User: The target is the type III secretion chaperone SycN.

Target sequence: MGIELVLDELAYLWGIPLSLEKGAIQIIGKDGSEWFLECPDDSGLLTIHTSLGLRPETVKEYQYWLSLNTNRSKLSFSWVGLQKGIVCLGVSLPSEFLDATLLSNLFDNLYELRENLIQH

Starting nanobody, numbered sequentially: EVQLQESGGGLVQAGGSLRLSCAASGSISSIYLMGWYRQAPGKQREVVAVIFANGLPLYVDSVKGRFTISRDNAKNTVYLQMNSLKPEDTAVYYCNVIKFENPGPFEWGKGTLVTVSS

The predicted pose of the binder on its target:
Amino acid sequence: MGIELVLDELAYLWGIPLSLEKGAIQIIGKDGSEWFLECPDDSGLLTIHTSLGLRPETVKEYQYWLSLNTNRSKLSFSWVGLQKGIVCLGVSLPSEFLDATLLSNLFDNLYELRENLIQH
Amino acid sequence: EVQLQESGGGLVQAGGSLRLSCAASGSISSIYLMGWYRQAPGKQREVVAVIFANGLPLYVDSVKGRFTISRDNAKNTVYLQMNSLKPEDTAVYYCNVIKFENPGPFEWGKGTLVTVSS
Repeated sequence: MGIELVLDELAYLWGIPLSLEKGAIQIIGKDGSEWFLECPDDSGLLTIHTSLGLRPETVKEYQYWLSLNTNRSKLSFSWVGLQKGIVCLGVSLPSEFLDATLLSNLFDNLYELRENLIQH
Repeated sequence: EVQLQESGGGLVQAGGSLRLSCAASGSISSIYLMGWYRQAPGKQREVVAVIFANGLPLYVDSVKGRFTISRDNAKNTVYLQMNSLKPEDTAVYYCNVIKFENPGPFEWGKGTLVTVSS
């Protein structure tokens, strides 16, 4: 699997160590945002996701977040979901397509999208 | 459940072209990613190209500039236009999808055979 080489190069680009522990890495952004990079065995998929810190409580709120998954102008190549009741934002793709530049670009794009989804 | 049906394979001479189609059916409104994979005899299945719901494509290096992936979201159909075919492109080609709510393991269809003669 080429993911270890990609993570080594990304660690060089970012100046921080990156290594998988049981197929996952947690990264804390300078603004306190939580990021997870997961590559579950057997799937061949890499997933990057982050918490928005938002907990939907009404049917309208749940409908809003679910409807975003079909809004291509809003979510681009990402998805939204719930993890332990908290809205999360992510992207998934086959791990064979990753290189450090693509991965860094995915993180940057998700960061900008995350800020847009939580701001007022 | 999602059912996948690949088509468009065949025998073609090197340098030729083929267009593959894959229609997804069932309750599939949440398809996030569609892609093409291939498996040559005695080799592991490998990804060829994927396309996100917003139309962004990604290709492996061996097919960049020769293959074009596209999708018709209204029909939940993905296409692979294969140009400048080489004998090493000979394989069974499969499509697959990833859904937003269930990004679990891939389900494989029967595939479509592409044979490129020299």

All structures and binding outcomes here are computed, and none has been checked by experiment.

What does S29T/L33V/F52I do?

Model: This candidate is predicted to bind more weakly and has no reliable pose. In CDR1, S29 and L33 only graze the target, while F52 in CDR2 rests against target F77 and L93. Losing that ring may matter, but the changes cannot be separated.

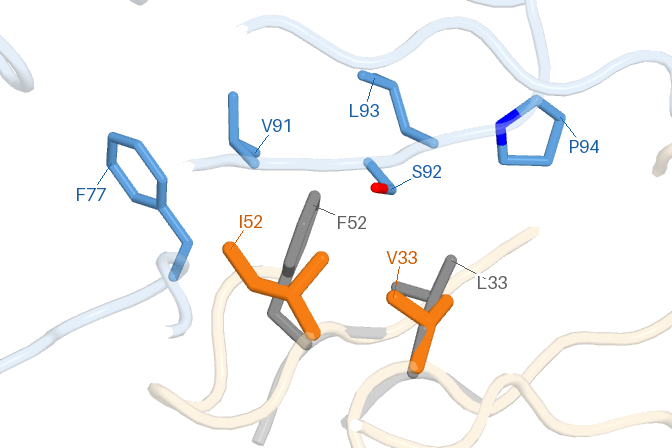
F52I and L33V overlaid on the earlier pose near target F77 and L93, with old side chains gray, new ones orange and target residues blue. These views use one predicted model apiece and draw its polar contacts as dashes; the text follows the consensus of the predictions, so the two can differ.

User: And S29K/Y32S/N54D?

Model: Predicted binding is weaker, with an uncertain pose. In the starting design, CDR1's Y32 hydrogen-bonds to the backbone of target F77 and S92 and lies against W79, while CDR2's N54 bonds to target S76. Serine probably cannot match tyrosine's reach.

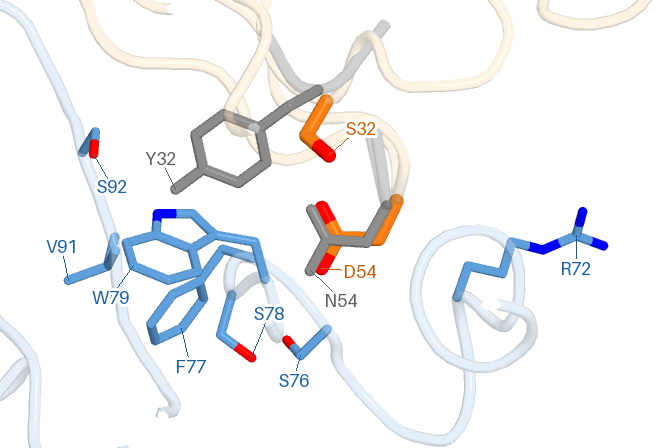
Y32S and N54D overlaid on the earlier pose, with target S76, F77 and S92.

User: How about Y32T/N54H?

Model: It is predicted to bind more weakly, without a dependable pose. Threonine keeps a hydroxyl but lacks Y32's ring, and histidine reshapes the partner of target S76. Either could be responsible.

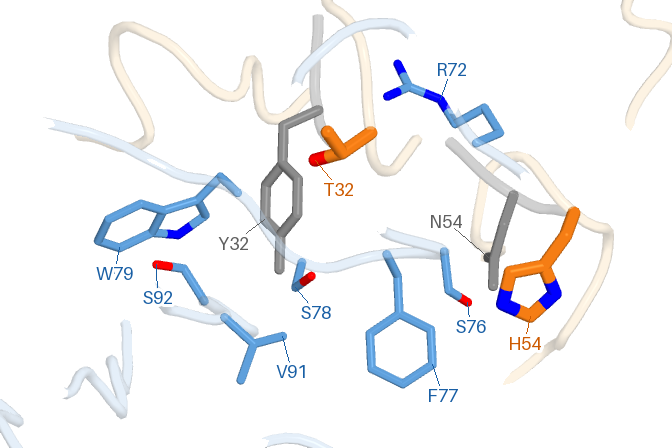
Y32T and N54H beside target S76, F77 and W79.

User: What about L58A/F100Y?

Model: The model expects weaker binding and cannot place the nanobody confidently. L58 in CDR2 leans on target F97, and F100 in CDR3 on target N69 and W79. Alanine removes hydrophobic surface, whereas tyrosine preserves the ring.

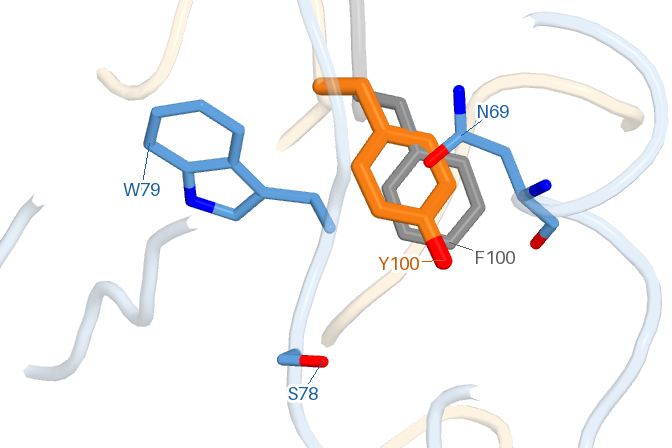
F100Y overlaid on the earlier pose, near target N69 and W79.

User: And F100Y/N102P?

Model: This pair is predicted to bind more tightly and becomes the working design. Y100 keeps target N69 and W79, and CDR3 position 102 has no lasting contact before or after, so contacts don't explain the gain. Proline may stiffen the loop. The result also casts suspicion on L58A in the previous candidate.

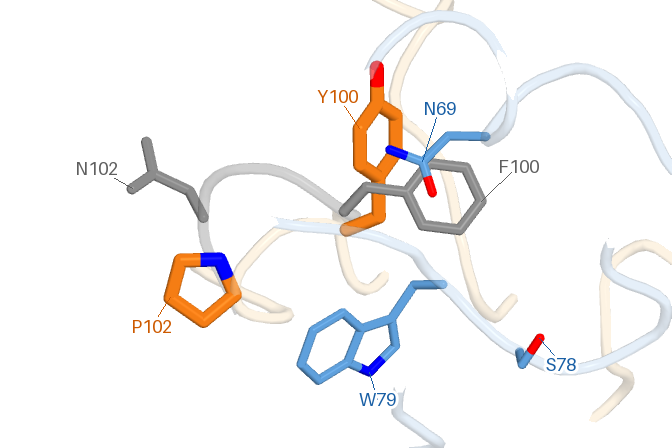
F100Y and N102P, with target N69, S78 and W79.

User: What does N54G do?

Model: Binding is predicted to weaken, and the pose becomes uncertain. Glycine has no side chain to bond with target S76 or rest against F77. As a lone change, this points to N54 helping to hold CDR2 in place.

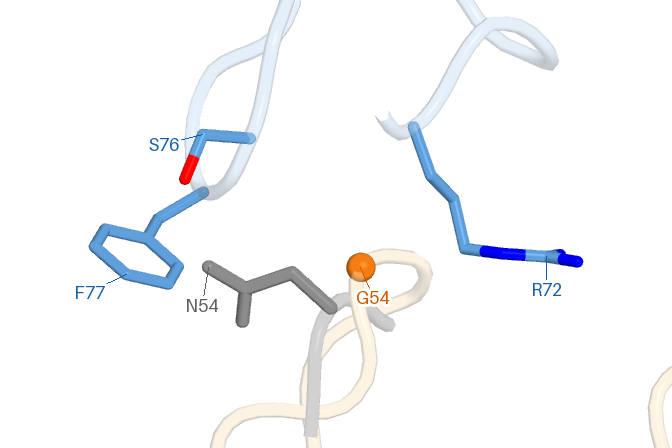
N54G beside target R72, S76 and F77.

User: How does V50W/L58M fare?

Model: It is predicted to bind far more weakly, with no trustworthy pose. V50 in CDR2 meets target P94 and joins L58 against target F97. Both replacements are hydrophobic, so the trouble may be shape, particularly tryptophan's bulk.

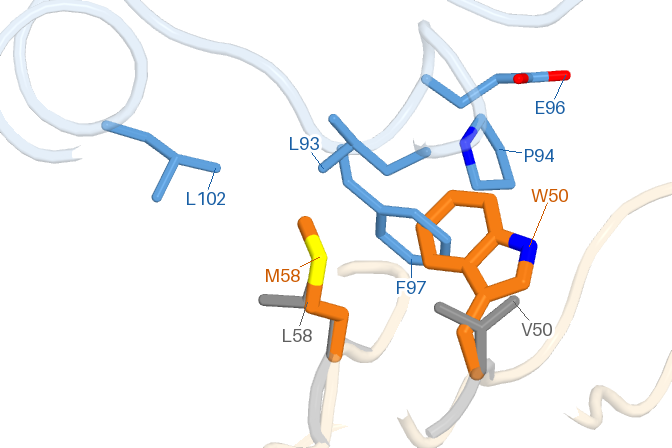
V50W and L58M overlaid on the earlier pose, near target P94 and F97.

User: And L58R/Y100N?

Model: Weaker binding is predicted, and placement is unreliable. Arginine would bring charge to the nonpolar target F97, while asparagine removes the ring beside target W79. Both plausibly cost hydrophobic contact.

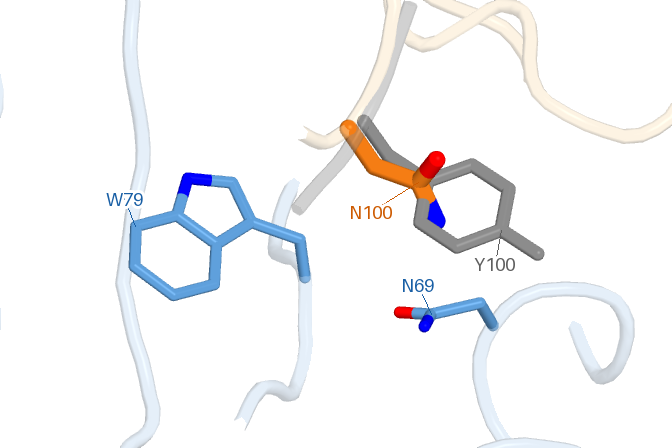
Y100N overlaid on the earlier pose, with target N69 and W79.

User: What about L58V/E101Y?

Model: The candidate is predicted to bind much more weakly and lacks a credible pose. Valine may fall short of target F97. CDR3's E101 only brushes target W79 through L82, where a tyrosine might not fit.

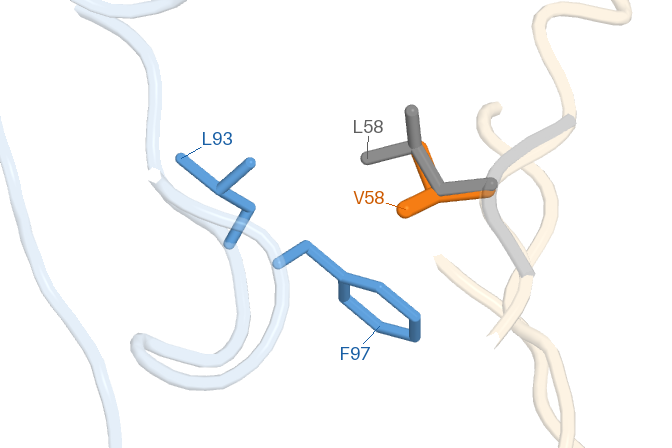
L58V overlaid on the earlier pose, near target L93 and F97.

User: How about Y32F/L33P/N54F?

Model: Predicted binding drops sharply, leaving no convincing pose. The phenylalanines cannot make the side-chain hydrogen bonds of Y32 and N54, and proline may distort CDR1 near target S92 and P94.

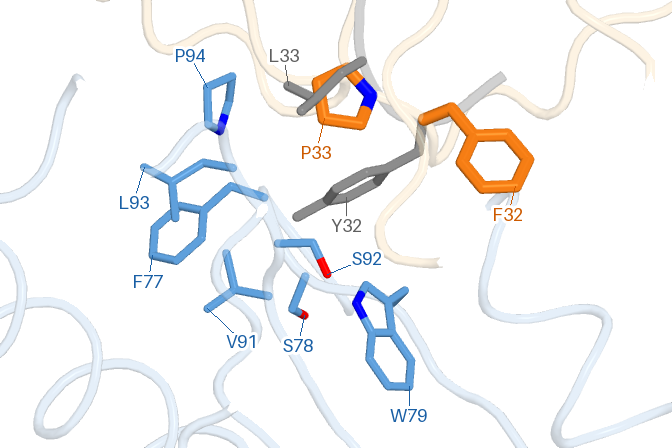
Y32F and L33P overlaid on the earlier pose, with target F77, S92 and P94.

User: And Y100T?

Model: It is predicted to bind far more weakly, with the pose in doubt. Threonine offers a hydroxyl but little surface for target N69 and W79, which suggests that this position needs its ring.

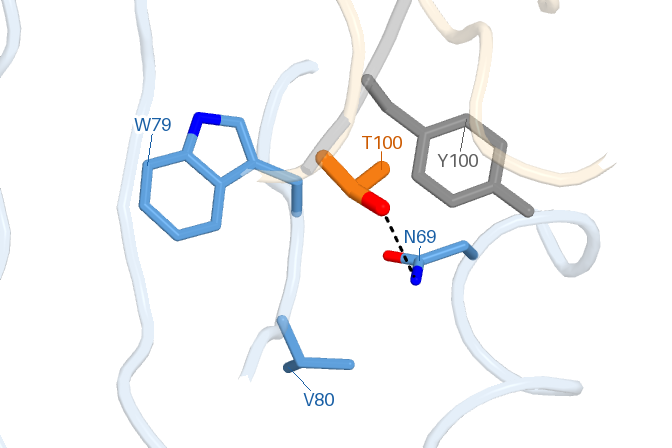
Y100T beside target N69, W79 and V80.

User: What does I98V/G104M/F106Q do?

Model: This CDR3 trio is predicted to bind much more tightly and becomes the working design. V98 retains I98's contact with target L45. Where G104 made no stable contact, M104 lies against target W79 and S92. F106 has no consistent partner by this stage, but Q106 touches target L45 and bonds to the backbone of S43. Binder Y100 also gains a hydrogen bond to target N69's backbone. The added contacts probably help, though no single change can be credited.

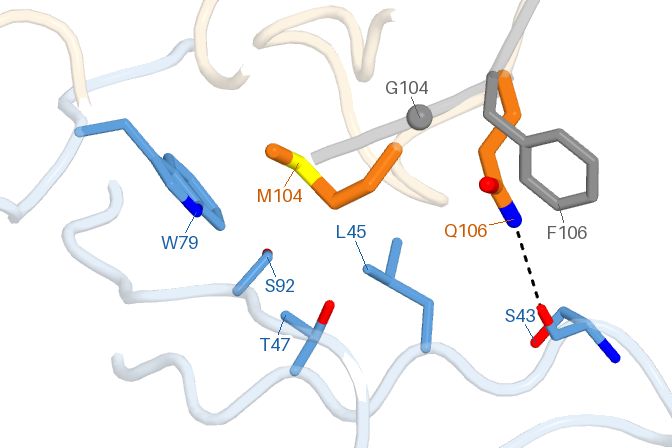
G104M and F106Q near target S43, L45 and W79, with the old binder overlaid on the new pose.

User: What about F52L/Y59E?

Model: Tighter binding is predicted, so both CDR2 changes join the working design. L52 meets target F77 as F52 does, position 59 still just skims target F97, and binder N54 loses its contact with target R72. These contacts leave the gain unexplained, but a ring at 52 appears unnecessary.

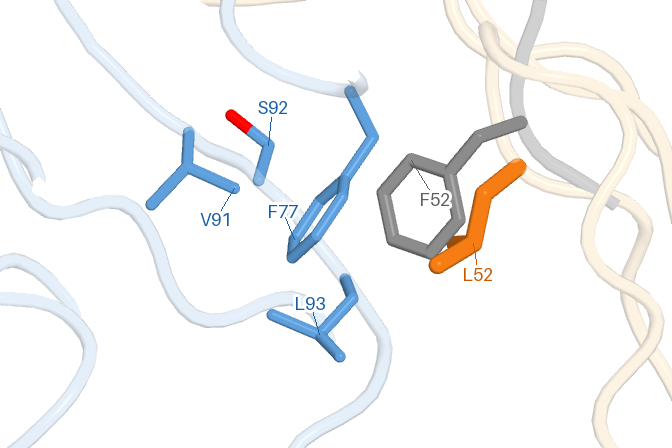
F52L beside target F77 and L93.

User: And E101G?

Model: It is predicted to bind more tightly and is carried forward. E101 by now has no regular contact, and G101 only grazes target W79 through L82. However, binder P102 gains target Q83 and C88, and Y32 regains packing against target F77. Glycine may let CDR3 settle closer to the target's strands.

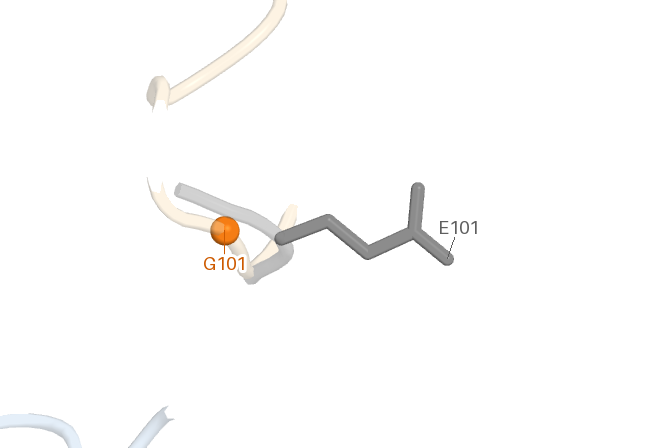
E101G, with no target residue close enough to draw.

User: How does V50Y/L58I fare?

Model: Much weaker binding is predicted. Y50 still touches target P94 and F97, and I58 still touches F97, so the partners alone don't explain it. A larger ring or different branching may fit this patch poorly.

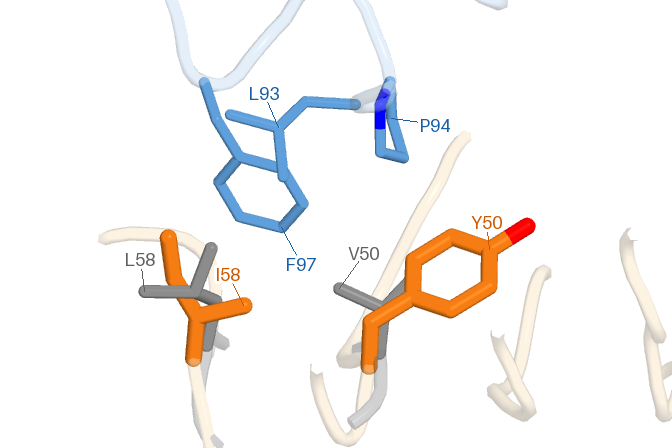
V50Y and L58I beside target P94 and F97.

User: What about L52Y/V98I/M104V?

Model: This candidate is predicted to bind far more weakly, and in a different pose. Y52 leaves target F77 for I16, P17 and the backbone of I28, while I98 moves from target L45 to Q26. V104 has none of methionine's contacts. The new partners probably reflect the whole nanobody shifting.

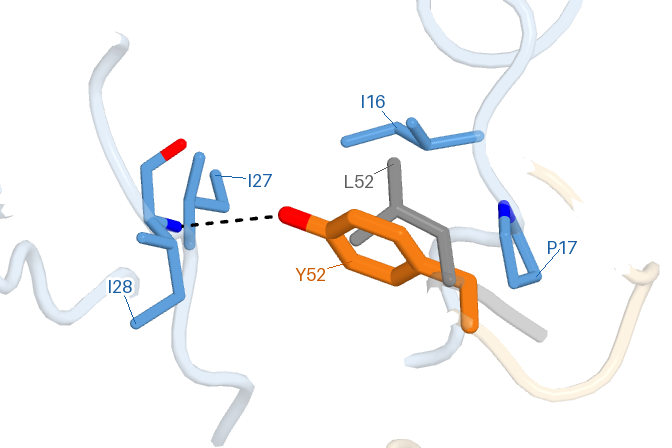
L52Y near target I16, P17 and I28, with the old binder overlaid on the new pose.

User: And Y32M/P102T?

Model: Predicted binding falls steeply, and no pose is dependable. Methionine cannot reproduce Y32's hydrogen bonds to the target backbone. Threonine replaces a rigid proline that now nestles against target W79, G81, L82, Q83 and C88. Either loss could be costly.

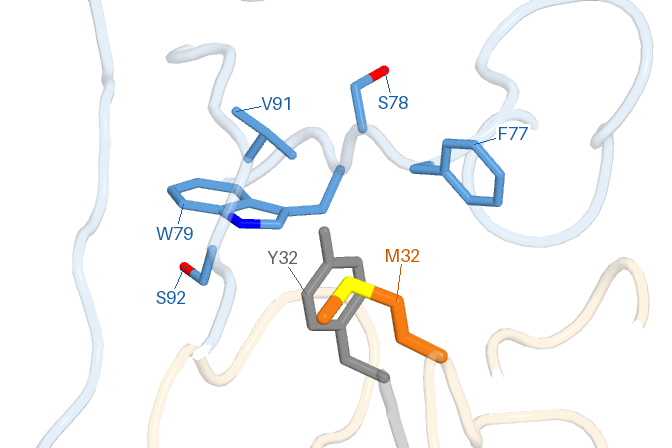
Y32M beside target F77, W79 and S92.

User: What does Y32F/Y100L do?

Model: It is predicted to bind much more weakly. F32 touches target S78 and W79 but loses the backbone bonds to F77 and S92. L100 still touches target N69 but gives up W79 and Y100's hydrogen bonds to N69 and R72. Binder M104 also loses target S92. Hydrophobic contact alone seems a poor substitute for these tyrosines.

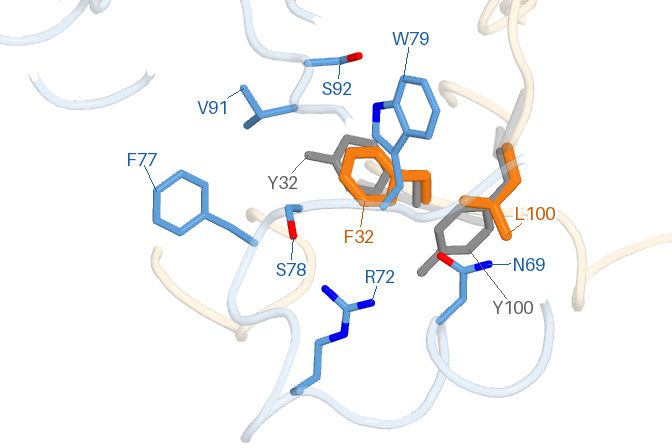
Y32F and Y100L, with target N69, R72, W79 and S92.

User: How about Y100F/M104G?

Model: The prediction is far weaker binding. F100 stays against target N69 and W79 without tyrosine's hydrogen bonds, and G104 abandons target W79 and S92. Binder P103 picks up target T47, but binder A53 loses target R72 and N54 loses target S76. The damage thus seems to spread to CDR2, though neither change is isolated.

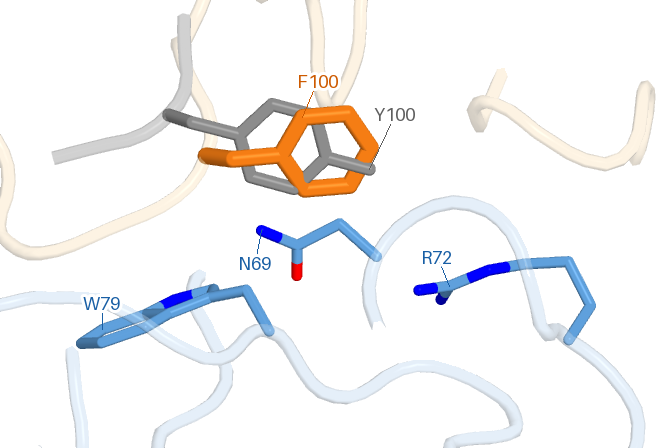
Y100F beside target N69, R72 and W79.

User: Which design is best overall?

Model: The working design, carrying F52L/Y59E/I98V/F100Y/E101G/N102P/G104M/F106Q. It is predicted to bind much more tightly than the start, with a confidently modelled interface.

Its sequence: EVQLQESGGGLVQAGGSLRLSCAASGSISSIYLMGWYRQAPGKQREVVAVILANGLPLEVDSVKGRFTISRDNAKNTVYLQMNSLKPEDTAVYYCNVVKYGPPMPQEWGKGTLVTVSS

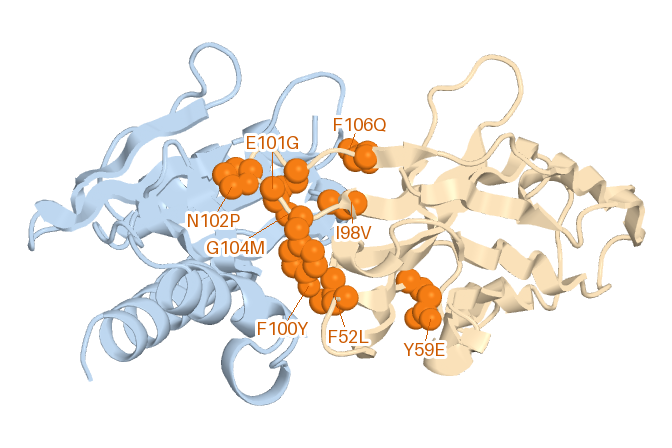
The final complex, with the target pale blue, the binder pale orange and changed side chains as orange spheres.

User: What does this target want from a binder?

Model: The predictions favor surrounding target W79 with binder Y32, Y100, P102 and M104. The tyrosines supply both rings and hydrogen bonds, Y32 to the backbone of target F77 and S92, and Y100 to target N69 and R72. Glycine at binder 101 appears to help the proline pack, and methionine at 104 provides nonpolar reach.

Around target P94 and F97, the predictions favor modest aliphatic side chains: binder V47 and V60 in the framework, with V50 and L58 in CDR2. Binder L52 covers target F77, V98 meets target L45, and N54 supplies a polar partner for target S76. Binder Q106's early contacts are not steady features of the final model.

The predictions argue against shrinking 100 or removing the side chain at 54, both tested alone. With less certainty, since these changes come in combinations, they also disfavor replacing Y32 or L58, putting an aromatic ring at 50, or shortening M104.